Target, the putative HTH-type transcriptional regulator YddM from Gammaproteobacteria: MTMHNPPHPGEFIRVVYLEPFNISARVVAKNLDVSASTFNRVISGKSGISPEMALRLSKALGRSPESWLTMQDHYNLWQAKQNTNLDNVHHMEFVST

Starting design, an 85-residue minibinder: MSEEDRRRVLELAEEVIRYAAEGDEEAAARRAYEAASILRRGEASDEFVREVARRLVRRIKDEDILYIVFLAMKGVNPIPPNAPD

Structure prediction before any mutation:
């Protein structure tokens, strides 16, 4: 599915798991077995979701690890679309001519 | 935020949950978009916004639909099918 301007997965974590339930980032970081600094970088959008973090998030918060990684990929792709000049990138033909 | 707007948002949240349970992603997303519009336009309190979120998060069990509802609530529109000119 192609997305237009998806938010960083950190916003999803804040809006869905933390803010509705008044859960602090420190509590979540402890349950993820990571430093508060590491987790704060993720929820502030300064760090992406690595495969290891996706495993931790899956166990602590739910969803599949693949779901977490896909959210990150949607964000990354949109950012790349905004910042990448493709004018000189050309389609290659792989069939006989 | 008016009491009528508050009531309408809660009605829409129930519709989102119902359509999510039926697997109807598009209908759920439309109601979520409408609810979010009312929340923004009505300058809903942070507490009420969190209450609506709690209802949705607790009762929508399909993880994919929950993410679609979250996107709709943030105003991120899935690219609609092309319409004829």
């Amino acid at each position: 599915m192609t997305m237009h301007n998806p938010p960083h997965p950190g916003e999803f974590i804040r809006v869905v798991y933390l803010e509705p339930f008044n859960i602090s980032a420190r509590v979540v970081a402890k349950n993820l077995d990571v430093s508060a600094s590491t987790f704060n970088r993720v929820i502030s959008g300064k760090s992406g979701i690595s495969p290891e973090m996706a495993l931790r998030l899956s166990k602590a918060l739910g969803r599949s690890p693949e779901s977490w990684l896909t959210m990150q990929d949607h964000y990354n792709l949109w950012q790349a679309k905004q910042n990448t000049n493709l004018d000189n990138v050309h389609h290659m033909e792989f069939v006989s001519t | 935020m008016s009491e009528e707007d508050r009531r309408r948002v809660l009605e829409l949240a129930e519709e989102v949950i119902r359509y999510a349970a039926e697997g109807d992603e598009e209908a759920a997303a439309r109601r979520a978009y409408e609810a979010a519009s009312i929340l923004r336009r009505g300058e809903a309190s942070d507490e009420f916004v969190r209450e609506v979120a709690r209802r949705l998060v607790r009762r929508i069990k399909d993880e994919d639909i929950l993410y679609i509802v979250f996107l709709a609530m943030k105003g991120v529109n899935p690219i609609p099918p092309n319409a004829p000119d």

The site combines the target's N-terminal segment (M1 to P7), a helix and loop running from E11 to F21, and a patch around R63, S64 and M71. Binder helix 3 lies against target V16, P20 and F21, while helix 4 covers target M3, P7, F12, V15, R63 and M71. All structures and outcomes here are computational predictions, untested in the lab. Each design is compared with the incumbent, the best so far.

V57A/F70I ranks far lower than the start. Binder V57 originally meets target V16 and F21, and binder F70 rests against P7, E11, F12 and V15. With both side chains smaller, the binder cannot be placed reliably. Lost hydrophobic bulk is a plausible cause, though neither mutation can be singled out.

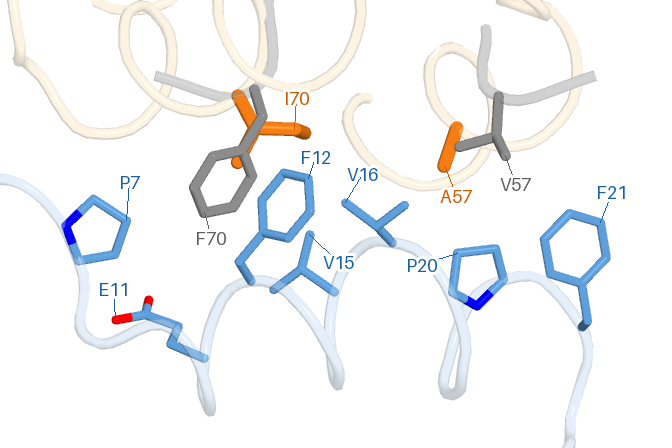
V57A/F70I near target P7, F12, V16 and F21, with old side chains gray, new ones orange and target residues blue. Throughout, dashed lines are the polar contacts of just the one model drawn; some don't hold up in repeat predictions, and the text doesn't count them.

R58L ranks higher and becomes the incumbent. Both side chains contact target F21. Leucine probably suits the aromatic ring better because it offers a nonpolar surface without bringing a charge alongside.

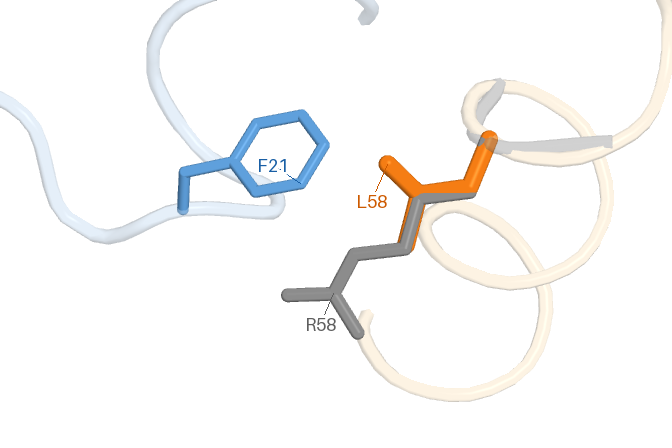
R58L beside target F21.

R54I ranks much lower. The arginine hydrogen-bonds to the backbone of target P20 and lies against both P20 and F21, whereas isoleucine keeps only a nonpolar contact with P20. This position seems to need reach and a hydrogen-bond donor, so R54 stays.

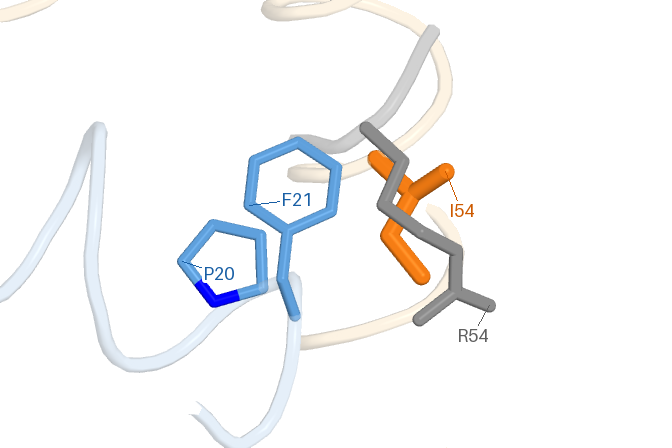
R54I with target P20 and F21.

E26R/R50N moves up the ranking, and both mutations are kept. Binder position 26, in helix 2, has no stable target contact either way. In helix 3, R50 leans on target E19 and P20; asparagine retains P20 and hydrogen-bonds to the E19 backbone. That bond may help, but the two mutations are not tested separately.

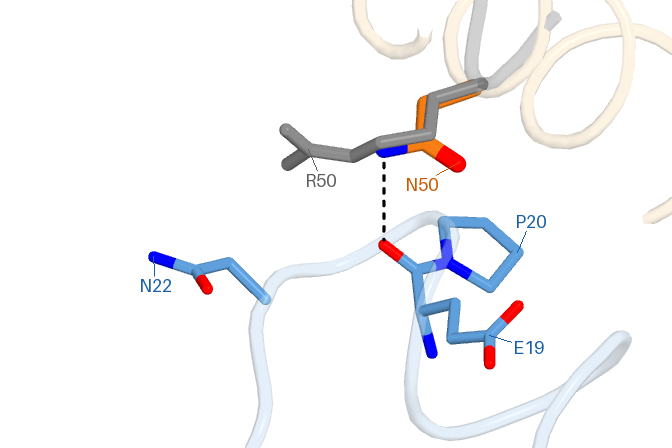
R50N near target E19, P20 and N22.

D64Y leaves the ranking about unchanged and is not kept. The aspartate, in helix 4, has no lasting partner on the target, and tyrosine only grazes M1. Binder E63 gains a hydrogen bond to target S64 and binder Y67 reaches target H74, without evident benefit.

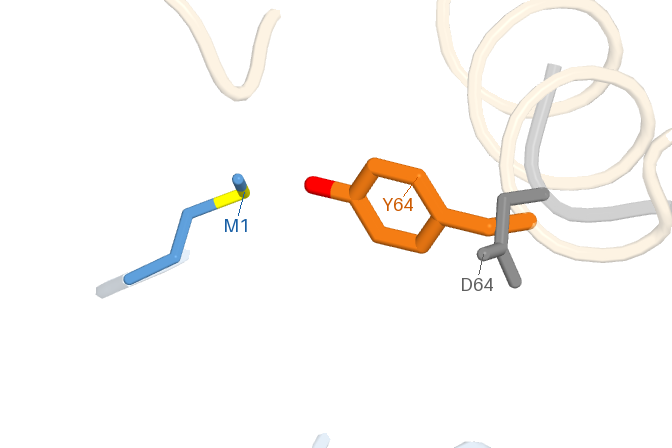
D64Y and target M1.

With A53I the design ranks higher, so the incumbent now carries E26R/R50N/A53I/R58L. Like alanine, isoleucine sits against target P20, and its larger side chain probably covers the proline ring more fully. Elsewhere, binder E63 adds a hydrogen bond to target S64, and binder F70 picks up target V16.

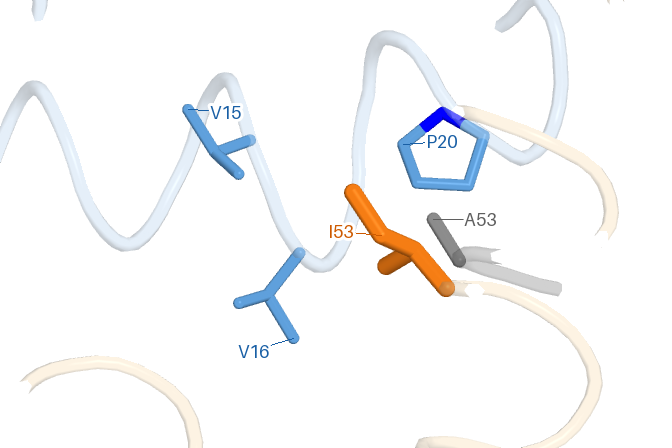
A53I with target V15, V16 and P20.

P78I ranks about level with the incumbent, which stands. Proline and isoleucine at this binder loop position both touch target M1, so one nonpolar contact appears to substitute for another.

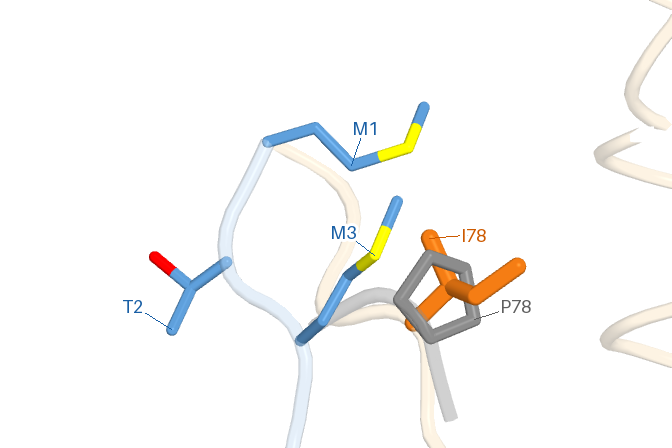
P78I near target M1, T2 and M3.

Y67K falls far down the ranking. The tyrosine, in helix 4, nestles among target M3, F12 and M71. Lysine keeps M71, loses the other two and brings its positive charge close to target R63. Binder E63 also loses its hydrogen bonds to target S64, though it gains one to the R63 backbone. Repulsion and lost hydrophobic contact probably both contribute.

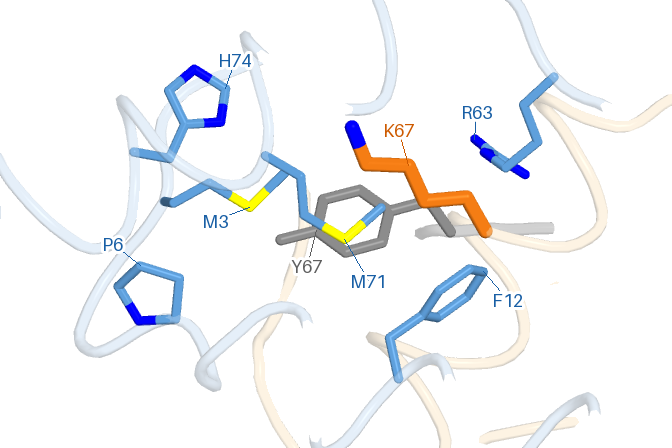
Y67K among target M3, F12, R63 and M71.

L58R, a return to the starting residue, ranks lower. Target F21 remains the partner in both cases. The result agrees with the earlier swap in the opposite direction and supports a preference for a nonpolar side chain beside this ring.

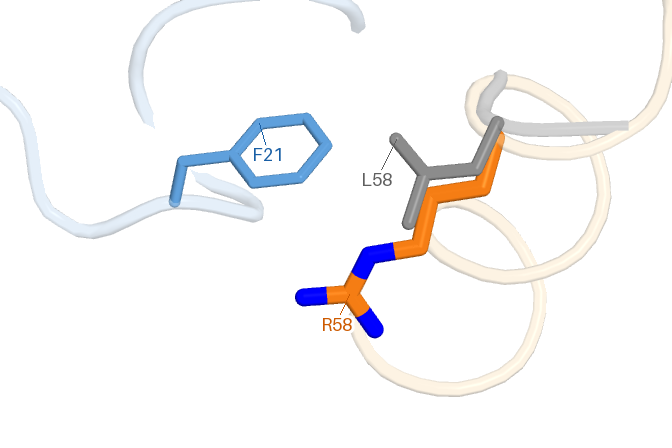
L58R beside target F21.

E63L also ranks lower. Binder E63, in helix 4, hydrogen-bonds through its backbone to target R63 and also bonds to the backbone and side chain of target S64. Leucine instead lies against target F12, R63, S67, W68 and M71, and several other binder contacts shift. It touches more of the target, but that apparently fails to repay the lost hydrogen bonds.

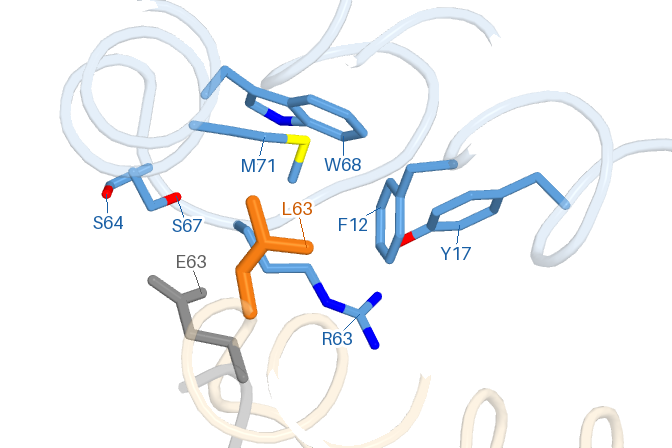
E63L with target F12, R63, S64, S67, W68 and M71.

P78V makes no real difference to the rank, and proline stays. Valine meets target M1 just as proline and isoleucine do, suggesting that this loop position tolerates several nonpolar shapes.

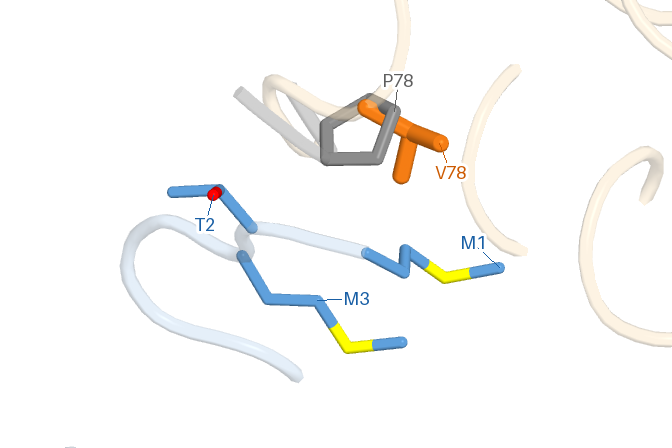
P78V near target M1, T2 and M3.

Y67I/L71V ranks far below the incumbent. Binder I67 still reaches target M3, F12 and M71 and adds R63, while the shorter V71, also in helix 4, keeps target P7 but loses M3. Binder V76 comes away from target P6. The smaller side chains may fill this surface less snugly, but their shares of the loss cannot be separated.

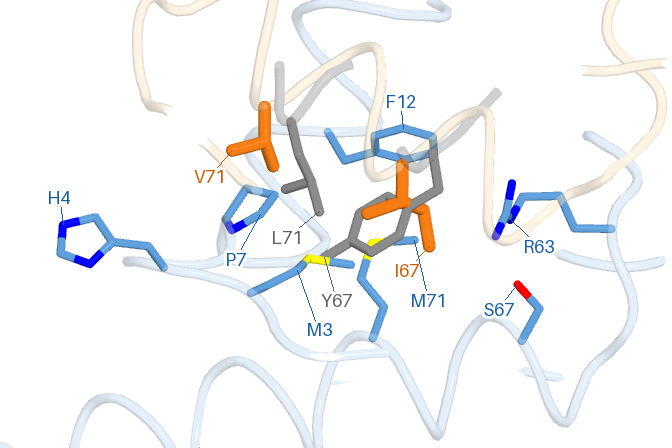
Y67I/L71V among target M3, P7, F12, R63 and M71.

For E25R the rank is roughly the same, and the mutation is dropped. Neither residue at this helix 2 position holds a target contact, which may be why reversing the charge matters little. Contacts from binder V57 to target V16 and from binder V76 to target P6 lapse at no clear cost.

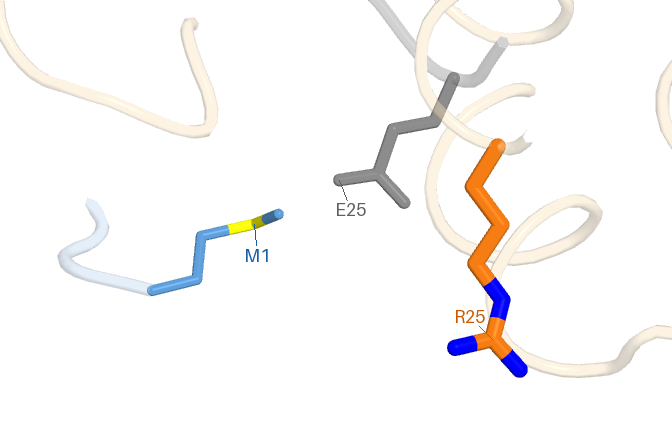
E25R and target M1.

I68L about ties with the incumbent and is not adopted. The isoleucine, in helix 4, touches target M1, whereas leucine finds no consistent partner. That contact with the target's first residue seems to contribute little.

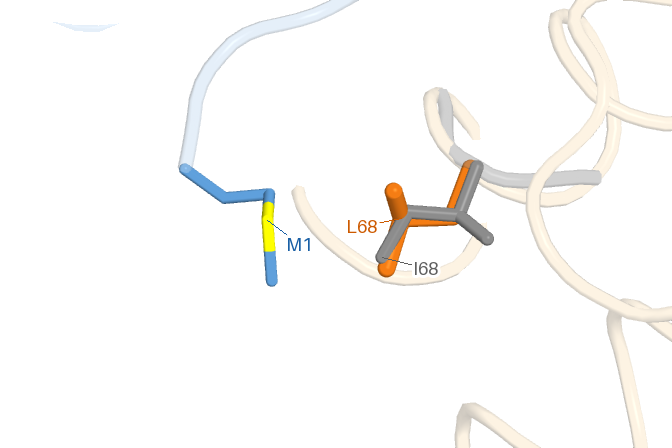
I68L and target M1.

D64Y/I79L ranks lower. Neither binder position, 64 in helix 4 or 79 in the loop, engages the target consistently before or after, so the contacts offer no explanation. D64Y alone is neutral on an earlier incumbent, which points tentatively to I79L or the combination.

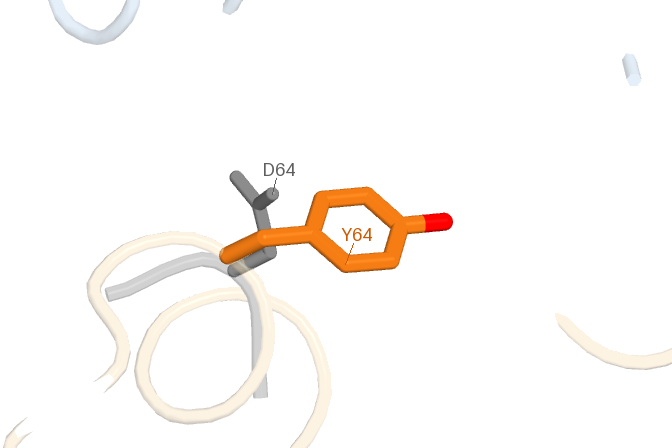
D64Y, with no target residue near enough to draw.

I53D yields a lower-ranking design. Aspartate gives up target P20 and touches V15 instead. Helix 3 appears to shift: binder N50 loses target P20 while V57 gains it, and binder R54 and V57 both lose target F21. A charge seems poorly suited to this nonpolar spot, where isoleucine also outranks alanine.

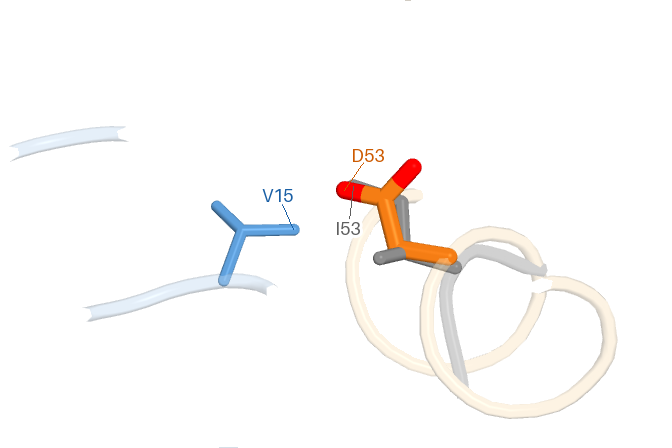
I53D near target V15, with the old binder superimposed on the new pose.

Y67Q ranks far lower. Glutamine forms a hydrogen bond to target R63 but gives up the tyrosine's contacts with target M3, F12 and M71. Since glutamine is neutral, repulsion cannot explain every loss at this position. The missing aromatic ring is the common feature of the lysine, glutamine and isoleucine designs, although the isoleucine design also carries L71V.

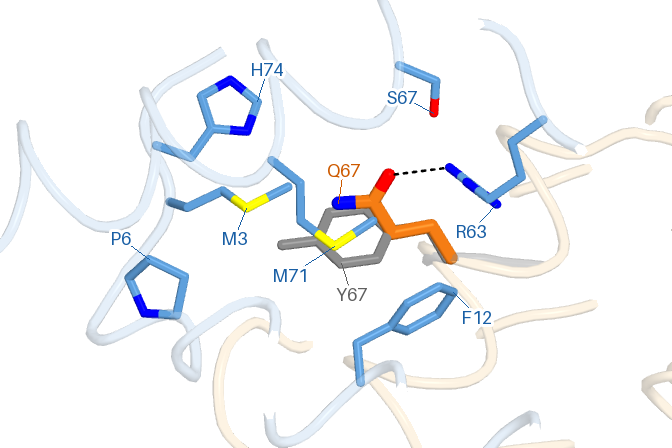
Y67Q among target M3, F12, R63 and M71.

The best design carries E26R/R50N/A53I/R58L, ranks far higher than the start and has a confidently predicted interface: MSEEDRRRVLELAEEVIRYAAEGDERAAARRAYEAASILRRGEASDEFVNEVIRRLVLRIKDEDILYIVFLAMKGVNPIPPNAPD

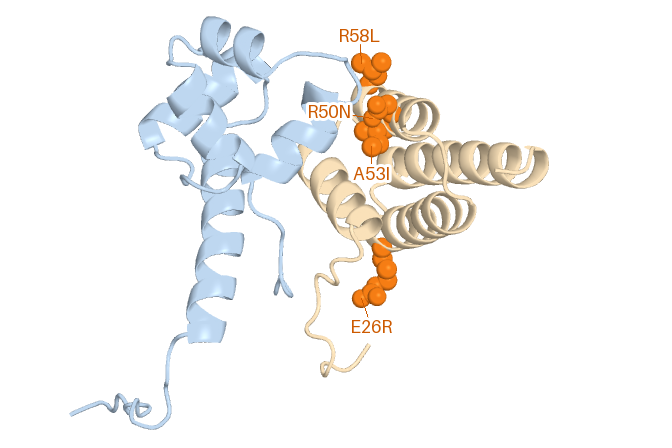
The final complex, with the target pale blue, the binder pale orange and side chains that differ from the start as orange spheres.

Against YddM, the predictions favor two helices that cover nonpolar surface while keeping a few specific hydrogen bonds. On helix 3 they favor aliphatic side chains at binder 53 and 58, with isoleucine against target P20 and leucine against F21, plus R54 to bond with the P20 backbone. Binder N50 and R26 are supported only as a pair, and in the final model N50 touches target P20 without its bond to E19.

On helix 4 they favor aromatic Y67 among target M3, F12 and M71, and polar E63 bonded to target R63 and S64. Hydrophobic bulk at binder V57, F70 and L71 looks worth keeping, though that evidence comes from double mutations. Binder K74 forms a salt bridge with target E11, but no design probes its importance. Binder positions 25, 64, 68 and 78 tolerate the single mutations tried.

The predictions argue against aspartate at binder 53, arginine at 58, replacing the ring at 67, and exchanging the hydrogen bonds of R54 or E63 for purely hydrophobic contact.